# Shaping a nanobody against an actinomycete CAP domain

The target is a CAP domain-containing protein from Actinomycetes, and the sequence used may be just one domain of it. The site spans helices, loops and a bit of strand, combining a cluster of arginines, a small hydrophobic patch and neutral polar residues.

Target sequence: MAELVNHARAEAGCPALRIDERLANAAQRHSADMAERNYFSHTSPDGASFVDRARAAGYPRPGGENIAKGQRSAEQVMESWMQSSGHRANILNCRFTALGMGLDTRGWVWTQVFGR

Starting nanobody (VHH): QVQLVESGGGSVQAGGSLRLSCAASGRTSSLLSMAWFRQAPGKERENVAVIDLEDGDTYYAESVKGRFTISRDNAKNTVYLQMNSLKPEDTAVYYCAATDRVFPGPPPADDFDYWGQGTQVTVSS

The predicted pose of the binder on its target:
């Protein structure tokens, strides 16, 4: 996944993203929670945003989140996100420096969190 | 869980100035961006300016560059829009908006979660 994202960013003239374990932890927990509690939203049932989740994982400056459900490969998810203007805007946001990814295969729920 | 209240709207002559304020209250700690949008009669709502609440970085619609300034007072959870050199085409309802996202430039309205009630700005020739 990170290689696909950084390829698209290089074509757009943006710096490559680093994988951050704190963002990855926040992303994975959100994917698991969406699967476990059967919802699909940037906002957790408790009212937490991705900002709250990333900060709870120790990352101080989160900046964006993409989610997807149902795709069975990184290539499928990336293609879907790049065809959506809102999702593409996060991937191609040159202000971001860090990336975390999460996936839960109980519902094929993907989470991508970006940091500054 | 976030409430936004605009103030400062009104009527002015072309060439005049106005300053809009937007006070945020409630669960504001996760907000990363605040913005001003406007909607003129018969037109779609458009972004006027956006500010990153942490970095202070700003972006403006081309139609207002050099005339409008967005600023913030984080201690008061308030953003401002200083509007100078006003033109009749600036006549619109101005809306404050907020979200937990960061943008590389002027964003669409759909990307904002919280909205104020709007304040009317009328610029007469």
């Amino acid at each position: 996944m990170a290689e696909l994202v950084n390829h698209a960013r290089a074509e757009a003239g943006c710096p490559a993203l680093r994988i951050d374990e704190r963002l990855a932890n926040a992303a994975q927990r959100h994917s698991a929670d969406m699967a476990e509690r059967n919802y699909f939203s940037h906002t957790s049932p408790d009212g937490a945003s991705f900002v709250d989740r990333a900060r709870a994982a120790g990352y101080p400056r989160p900046g964006g989140e993409n989610i997807a459900k149902g795709q069975r490969s990184a290539e499928q998810v990336m293609e879907s996100w790049m065809q959506s203007s809102g999702h593409r805007a996060n991937i191609l946001n040159c202000r971001f420096t860090a990336l975390g990814m999460g996936l839960d295969t109980r519902g094929w729920v993907w989470t991508q969190v970006f940091g500054r | 869980q976030v409430q936004l209240v605009e103030s400062g709207g009104g009527s002015v002559q072309a060439g005049g100035s106005l300053r809009l304020s937007c006070a945020a209250s409630g669960r504001t700690s996760s907000l990363l961006s605040m913005a001003w949008f406007r909607q003129a009669p018969g037109k779609e709502r458009e972004n006027v300016a956006v500010i990153d609440l942490e970095d202070g970085d700003t972006y403006y619609a081309e139609s207002v560059k050099g005339r409008f300034t967005i600023s913030r007072d984080n201690a008061k959870n308030t953003v401002y829009l200083q509007m100078n050199s006003l033109k009749p085409e600036d006549t619109a309802v101005y809306y404050c908006a907020a979200t937990d996202r960061v943008f590389p430039g002027p964003p669409p309205a759909d990307d904002f979660d919280y909205w104020g009630q709007g304040t009317q700005v009328t610029v007469s020739s």

Every structure here is modelled and every verdict on binding is predicted from such a model, not measured. Each step mutates the parent sequence, meaning the best design so far. Residues are numbered sequentially along each chain rather than by an antibody scheme.

## The target's hydrophobic patch and its surroundings

Step 1 makes D100E in CDR3, where the binder's Asp100 rests against target Phe50. How would you describe the impact on binding?

Prediction: Strongly negative, most likely. The model finds no dependable binding arrangement. Glutamate keeps the charge, so its extra length is the probable problem.

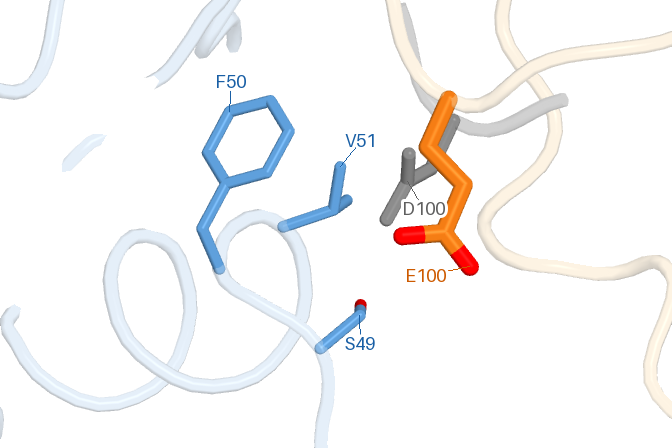
D100E near target Ser49, Phe50 and Val51, with the old side chain gray, the new one orange and target residues blue. Each close-up shows one of several predicted models, with close polar atoms joined by dashes; the text goes by what most predictions agree on, which may be fewer bonds.

Step 2 combines Y59W, D100A and R101Q. The binder's Tyr59 grazes target Arg95, its Asp100 meets target Phe50, and its Arg101 hydrogen-bonds to target Asn90. Does the nanobody attach better afterward?

Prediction: No, it is expected to attach far less well. Its placement becomes uncertain. Shortening the side chains at positions 100 and 101 may remove support, but no mutation can be blamed alone.

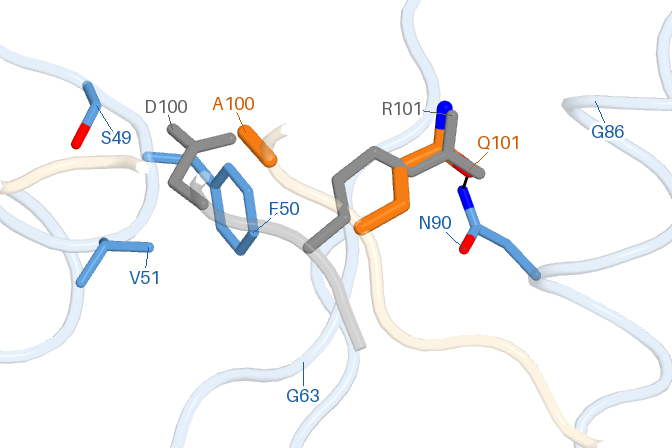
R101Q and D100A near target Phe50, Gly86 and Asn90.

Step 3 makes L32V in CDR1, where the binder's Leu32 touches target Val51 and Gly63. Can this variant out-bind the parent sequence?

Prediction: No, it falls far short in the model. No convincing complex forms. Valine is also hydrophobic, but it is shorter and branches nearer the backbone, so it probably cannot fill the same space.

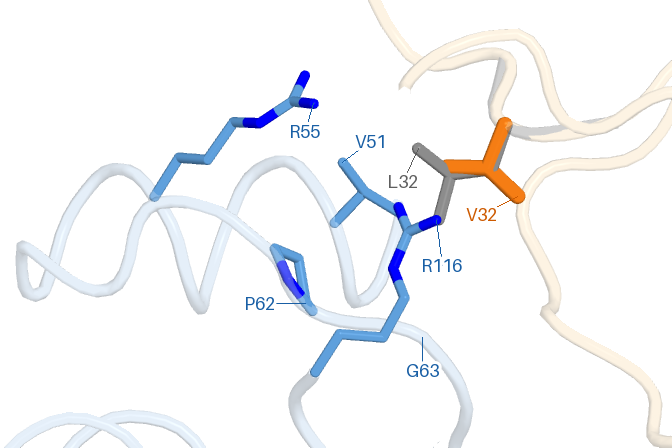
L32V laid onto the parent's pose, near target Val51, Pro62 and Gly63.

## The target's arginine cluster

Step 4 pairs S29Q with E54W. The binder's Ser29 makes a backbone hydrogen bond to target Arg55, and its Glu54 forms salt bridges with target Arg55, Arg61 and Arg116. What is the impact on binding?

Prediction: Very negative, most likely. The nanobody has no settled position. Replacing an acid with bulky, neutral tryptophan among arginines is a plausible cause, though S29Q may contribute.

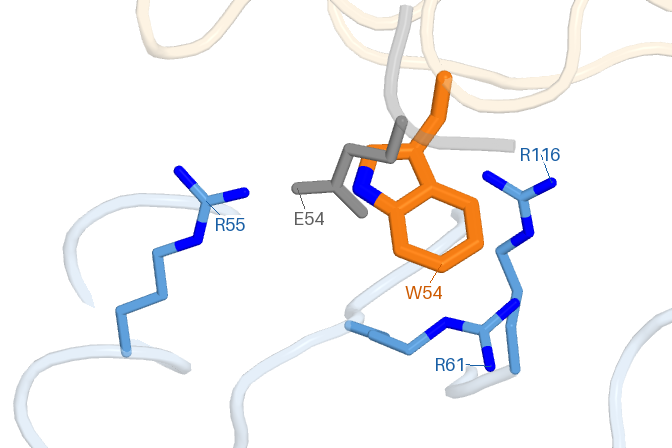
E54W beside target Arg55, Arg61 and Arg116.

Step 5 brings E54P, D55E and F103L. Alongside the salt bridges of Glu54, the binder's Asp55 pairs with target Arg61, Arg95 and Arg116, and its Phe103 backbone hydrogen-bonds to target Arg95. Is attachment better than before?

Prediction: No, computed attachment is much poorer. No reliable complex emerges. Proline removes a charge and restricts the backbone, which could disturb CDR2, but the mutations are not separated.

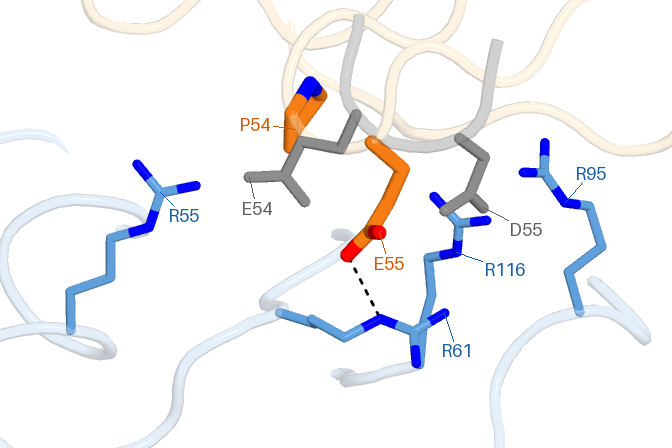
D55E and E54P among target Arg55, Arg61, Arg95 and Arg116.

## The CDR3 and CDR1 flanks

Step 6 makes P104N and D113E. The binder's Pro104 lies against target Asn93, while its Asp113 has no lasting contact. Can this variant out-bind the parent sequence?

Prediction: Yes, it can, by a wide computed margin, and both mutations carry forward. The new Asn104 touches target Arg95 as well as Asn93, while binder Glu113 stays out of steady contact. A flexible, polar residue may suit this polar edge better than proline, although neither mutation is tested alone.

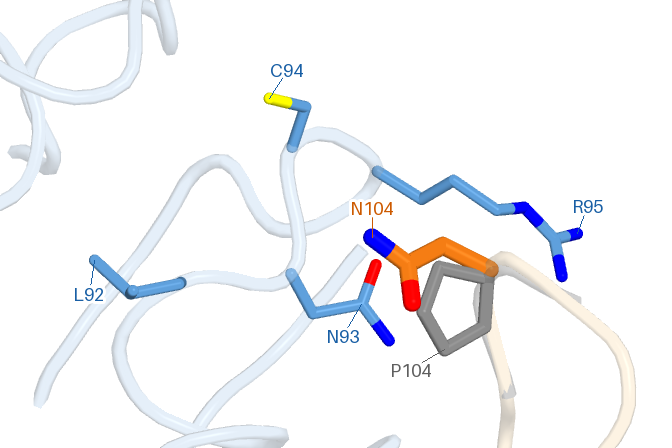
P104N beside target Leu92, Asn93, Cys94 and Arg95.

Step 7 makes F103Y and D110S. The binder's Phe103 bonds to target Arg95 through its backbone, and its Asp110 has no regular partner on the target. How would you describe the effect on binding?

Prediction: Negative, most likely. The new Tyr103 keeps the backbone bond and Ser110 gains no partner, so the contacts do not explain the decline.

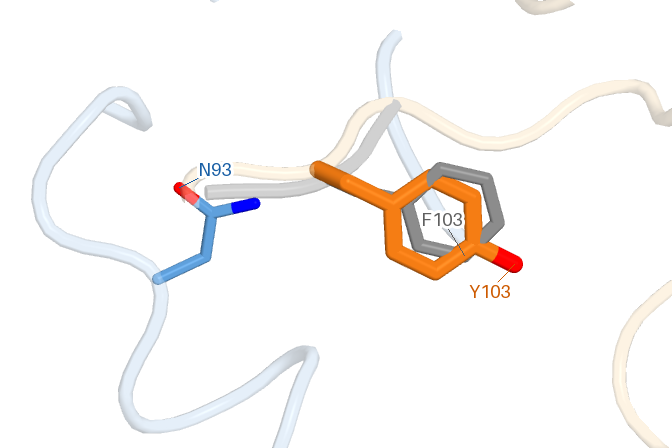
F103Y near target Asn93.

Step 8 combines S29R, S30T and P106L. The binder's Ser29 backbone bonds to target Arg55, its Ser30 touches target Val51, and its Pro106 makes no lasting contact. Could you say whether it now attaches better?

Prediction: Yes, it is expected to attach better, and all three mutations join the parent sequence. The new Arg29 keeps the backbone bond and adds a salt bridge to target Asp52. Binder Thr30 still meets target Val51, binder Leu106 finds no steady partner, and binder Asn104 loses touch with target Asn93. The salt bridge or threonine's extra methyl group could help, but this step cannot assign the credit.

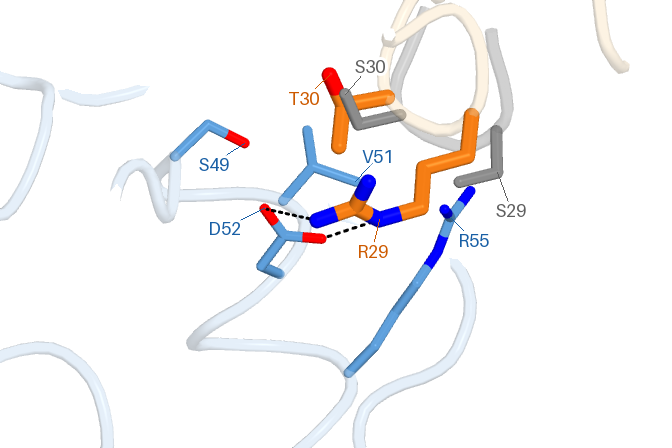
S30T and S29R near target Ser49, Val51, Asp52 and Arg55.

Step 9 makes N104Y, where the binder's Asn104 leans on target Arg95. Can the tyrosine variant out-bind the parent sequence?

Prediction: No, its modelled binding falls short. The new Tyr104 touches target Asn93 and Arg95, and binder Asp52 gains packing against that arginine. Added contact need not help: this position may prefer a compact amide to a ring.

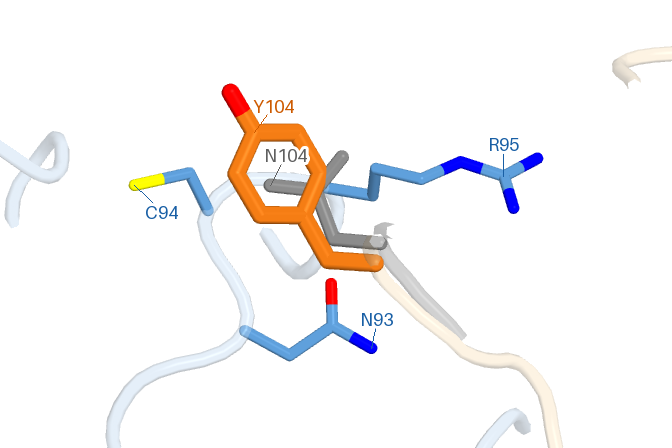
N104Y beside target Asn93, Cys94 and Arg95.

## The charged contacts of CDR1 and CDR2

Step 10 pairs L32D with E54K. The binder's Leu32 touches target Val51, while its Glu54 forms salt bridges with target Arg55 and Arg116 and rests against the latter. What is the impact on binding?

Prediction: Strongly negative, most likely. The model cannot place the nanobody with confidence. An acid beside a hydrophobic patch and a lysine facing arginines are both plausible causes.

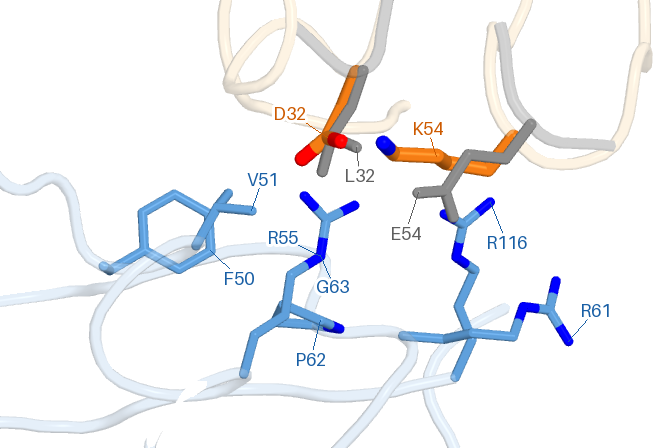
L32D and E54K laid onto the parent's pose, near target Val51, Arg55, Arg61 and Arg116.

Step 11 makes E54L alone, replacing the same partner of target Arg55 and Arg116. Does the nanobody attach better than before?

Prediction: No, it attaches less well in the model. The new Leu54 only brushes target Arg55, Pro60, Arg61 and Arg116. The lost salt bridges probably account for this, consistent with the decline in every variant that replaces this glutamate.

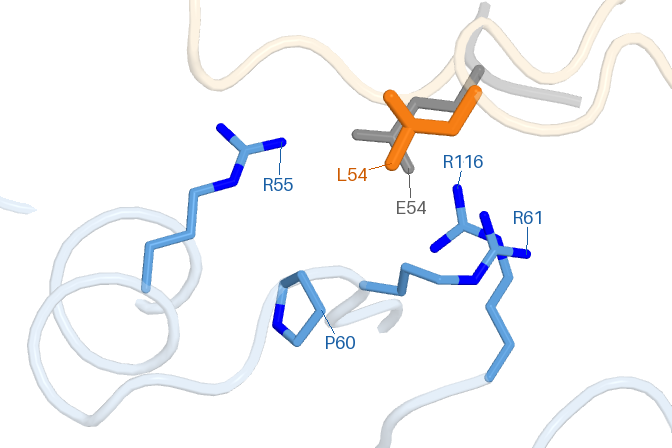
E54L near target Arg55, Pro60, Arg61 and Arg116.

Step 12 makes R27H and T30Y. The binder's Arg27 hydrogen-bonds to the backbone of target Gly47 and forms a salt bridge with target Asp52, while its Thr30 touches target Val51. Can this variant out-bind the parent sequence?

Prediction: No, it is expected to fall short. The new His27 holds no steady contact, Tyr30 lies against target Ser49 and Val51, and binder Asp57 loses its packing against target Arg95. Tyrosine's broader contact may fail to make up for arginine's reach and charge, or may itself be unhelpful.

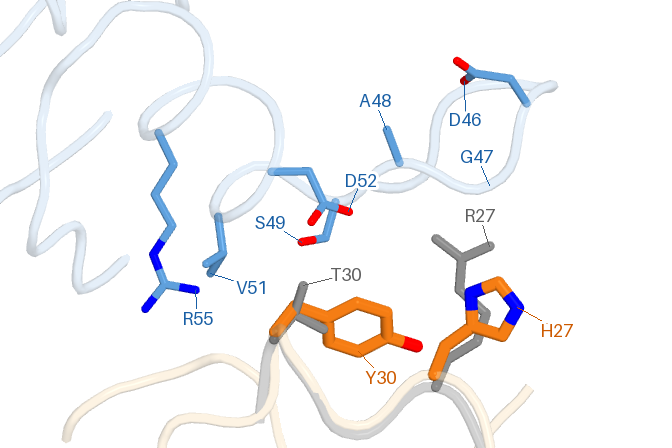
T30Y and R27H near target Gly47, Ser49, Val51 and Asp52.

## CDR3 and its neighbouring loops

Step 13 pairs L32Y with V102H. The binder's Leu32 touches target Val51. Its Val102 nestles against target Gly63, Phe96 and Arg116, with backbone hydrogen bonds to target Asn93 and the Gly63 backbone. How would you describe the impact on binding?

Prediction: Very negative, most likely. No trustworthy arrangement remains. Either ring could crowd a space suited to a smaller aliphatic side chain.

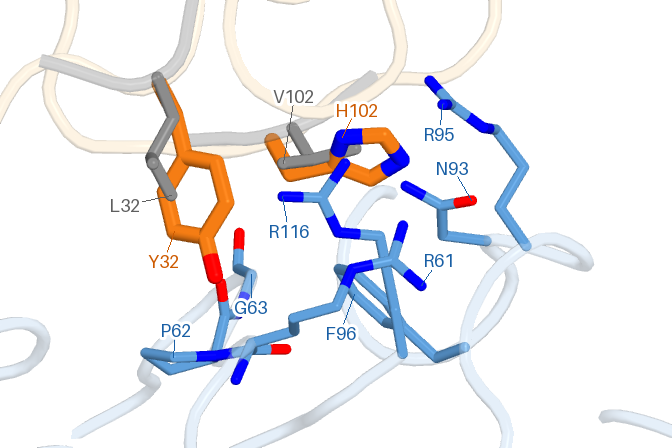
V102H and L32Y laid onto the parent's pose, near target Gly63, Asn93, Phe96 and Arg116.

Step 14 combines R101H, V102H and N104T. The binder's Arg101 hydrogen-bonds to target Asn90 and the Gly86 backbone, its Val102 sits as just described, and its Asn104 touches target Arg95. Does attachment improve?

Prediction: No, modelled attachment is far weaker. The nanobody's position is unresolved. Histidine may be too short at 101 or too bulky and polar at 102, though the individual effects are unknown.

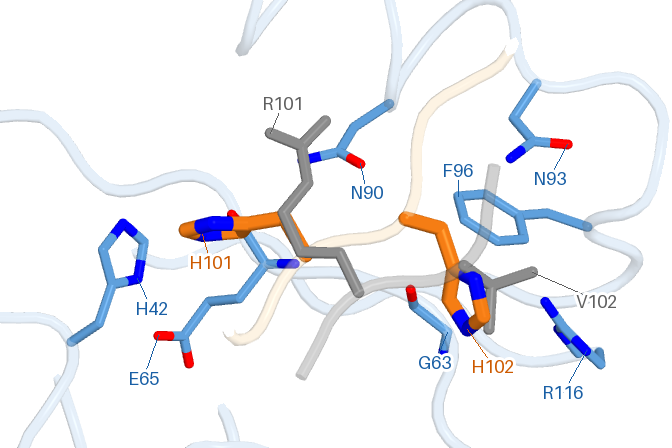
V102H and R101H near target Gly63, Asn90, Asn93 and Phe96.

Step 15 makes R27W and R101S. The binder's Arg27 engages target Gly47 and Asp52, and its Arg101 engages target Gly86 and Asn90. Can this variant out-bind the parent sequence?

Prediction: No, its computed binding falls far short. The new Trp27 has no stable partner, and Ser101 merely skims target Phe50, Gly63 and Gly64. Binder Thr30 gains a hydrogen bond to target Asp52, but binder Arg29 loses its backbone bond to target Arg55, and binder Asp57 its packing against target Arg95. The replaced arginines probably help anchor their loops through long, hydrogen-bonding side chains.

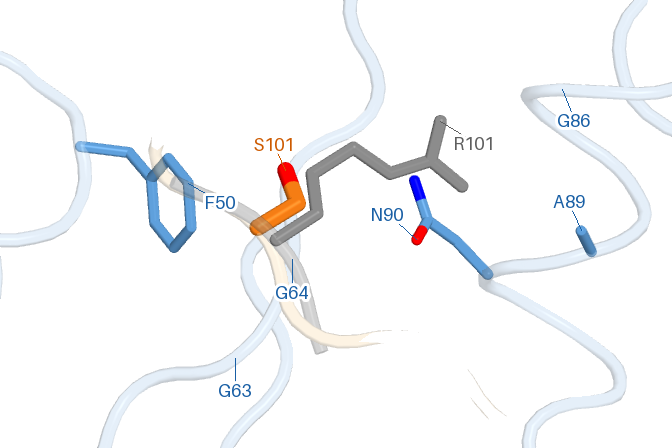
R101S near target Phe50, Gly63, Gly86 and Asn90.

Step 16 makes T99S, where the binder's Thr99 has no lasting contact with the target. What is the effect on binding?

Prediction: Positive, most likely, and the mutation is kept. The new Ser99 also lacks steady contact, while packing is lost between binder Asp57 and target Arg95, and between binder Asp100 and target Phe50. These contacts do not explain the gain; a smaller residue may let CDR3 settle differently.

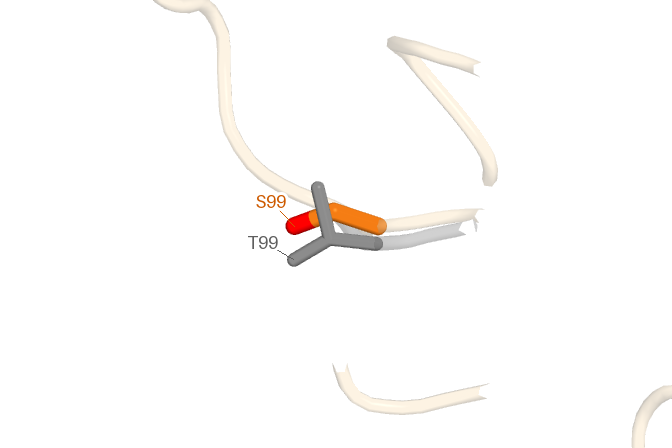
T99S, with no target residue close enough to be drawn.

Step 17 pairs D52Q with D100R. The binder's Asp52 forms salt bridges with target Arg95 and Arg116, while its Asp100 now only grazes target Ser49, Phe50, Val51 and Gly63. Does the nanobody attach better afterward?

Prediction: No, it is expected to attach much less well. The model offers no dependable complex. Glutamine gives up charge pairing, and arginine may be too long at position 100, as glutamate seems to be. Either could be responsible.

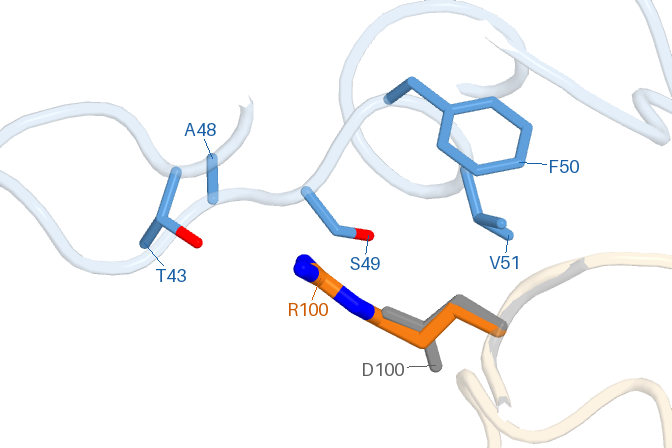
D100R laid onto the parent's pose, near target Ser49, Phe50 and Val51.

Step 18 makes the reversion R29S, where the binder's Arg29 has a salt bridge to target Asp52 and a backbone bond to target Arg55. Can this variant out-bind the parent sequence?

Prediction: No, it roughly ties in the model, so Arg29 stays. Serine keeps the backbone bond without the salt bridge. That bridge therefore seems dispensable, suggesting that the gain in step 8 owes more to S30T, P106L or both.

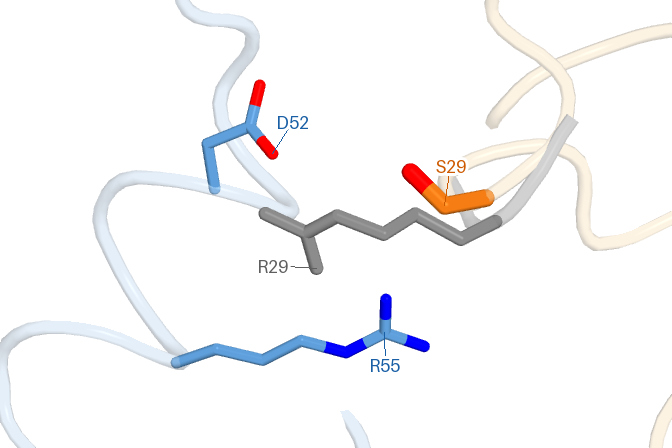
R29S beside target Asp52 and Arg55.

## The whole interface

The best design carries S29R, S30T, T99S, P104N, P106L and D113E. It is predicted to bind far better than the starting nanobody, with a confidently modelled interface.

Final sequence: QVQLVESGGGSVQAGGSLRLSCAASGRTRTLLSMAWFRQAPGKERENVAVIDLEDGDTYYAESVKGRFTISRDNAKNTVYLQMNSLKPEDTAVYYCAASDRVFNGLPPADDFEYWGQGTQVTVSS

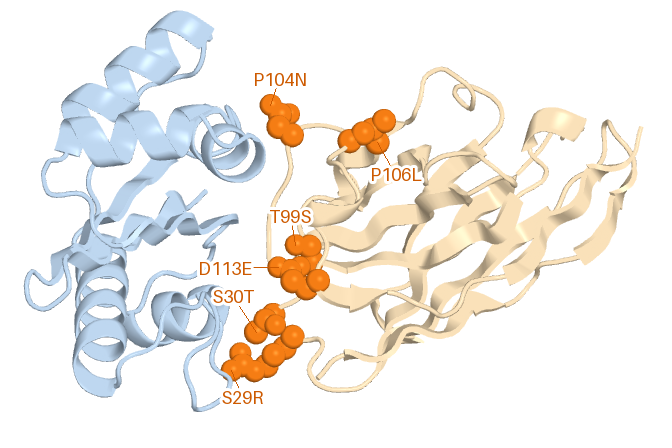
The final complex, with the target pale blue, the binder pale orange and side chains that differ from the start as orange spheres.

What does this target want from a binder? The predictions favor an acidic CDR2, with binder Asp52, Glu54, Asp55 and Asp57 facing the cluster of target Arg55, Arg61, Arg95 and Arg116. The evidence is most direct for the glutamate. They also favor arginines at binder positions 27 and 101, reaching target Gly47 and Asp52 from CDR1 and target Gly86 and Asn90 from CDR3.

For packing, they favor binder Leu32 and Thr30 against target Val51, and compact binder Val102 against target Gly63, Phe96 and Arg116. Elsewhere in CDR3 they prefer Ser99, the short acid Asp100, Phe103 and the small amide Asn104. Support for positions 27, 30 and 101 to 103 comes only from combined mutations. Position 29 bonds through its backbone and accepts serine or arginine.

The predictions argue against removing or reversing the negative charges of CDR2, shortening Leu32, lengthening Asp100 or placing tyrosine at 104. With less certainty, they also discourage an acid at binder position 32 and aromatic rings at 27, 32 or 102.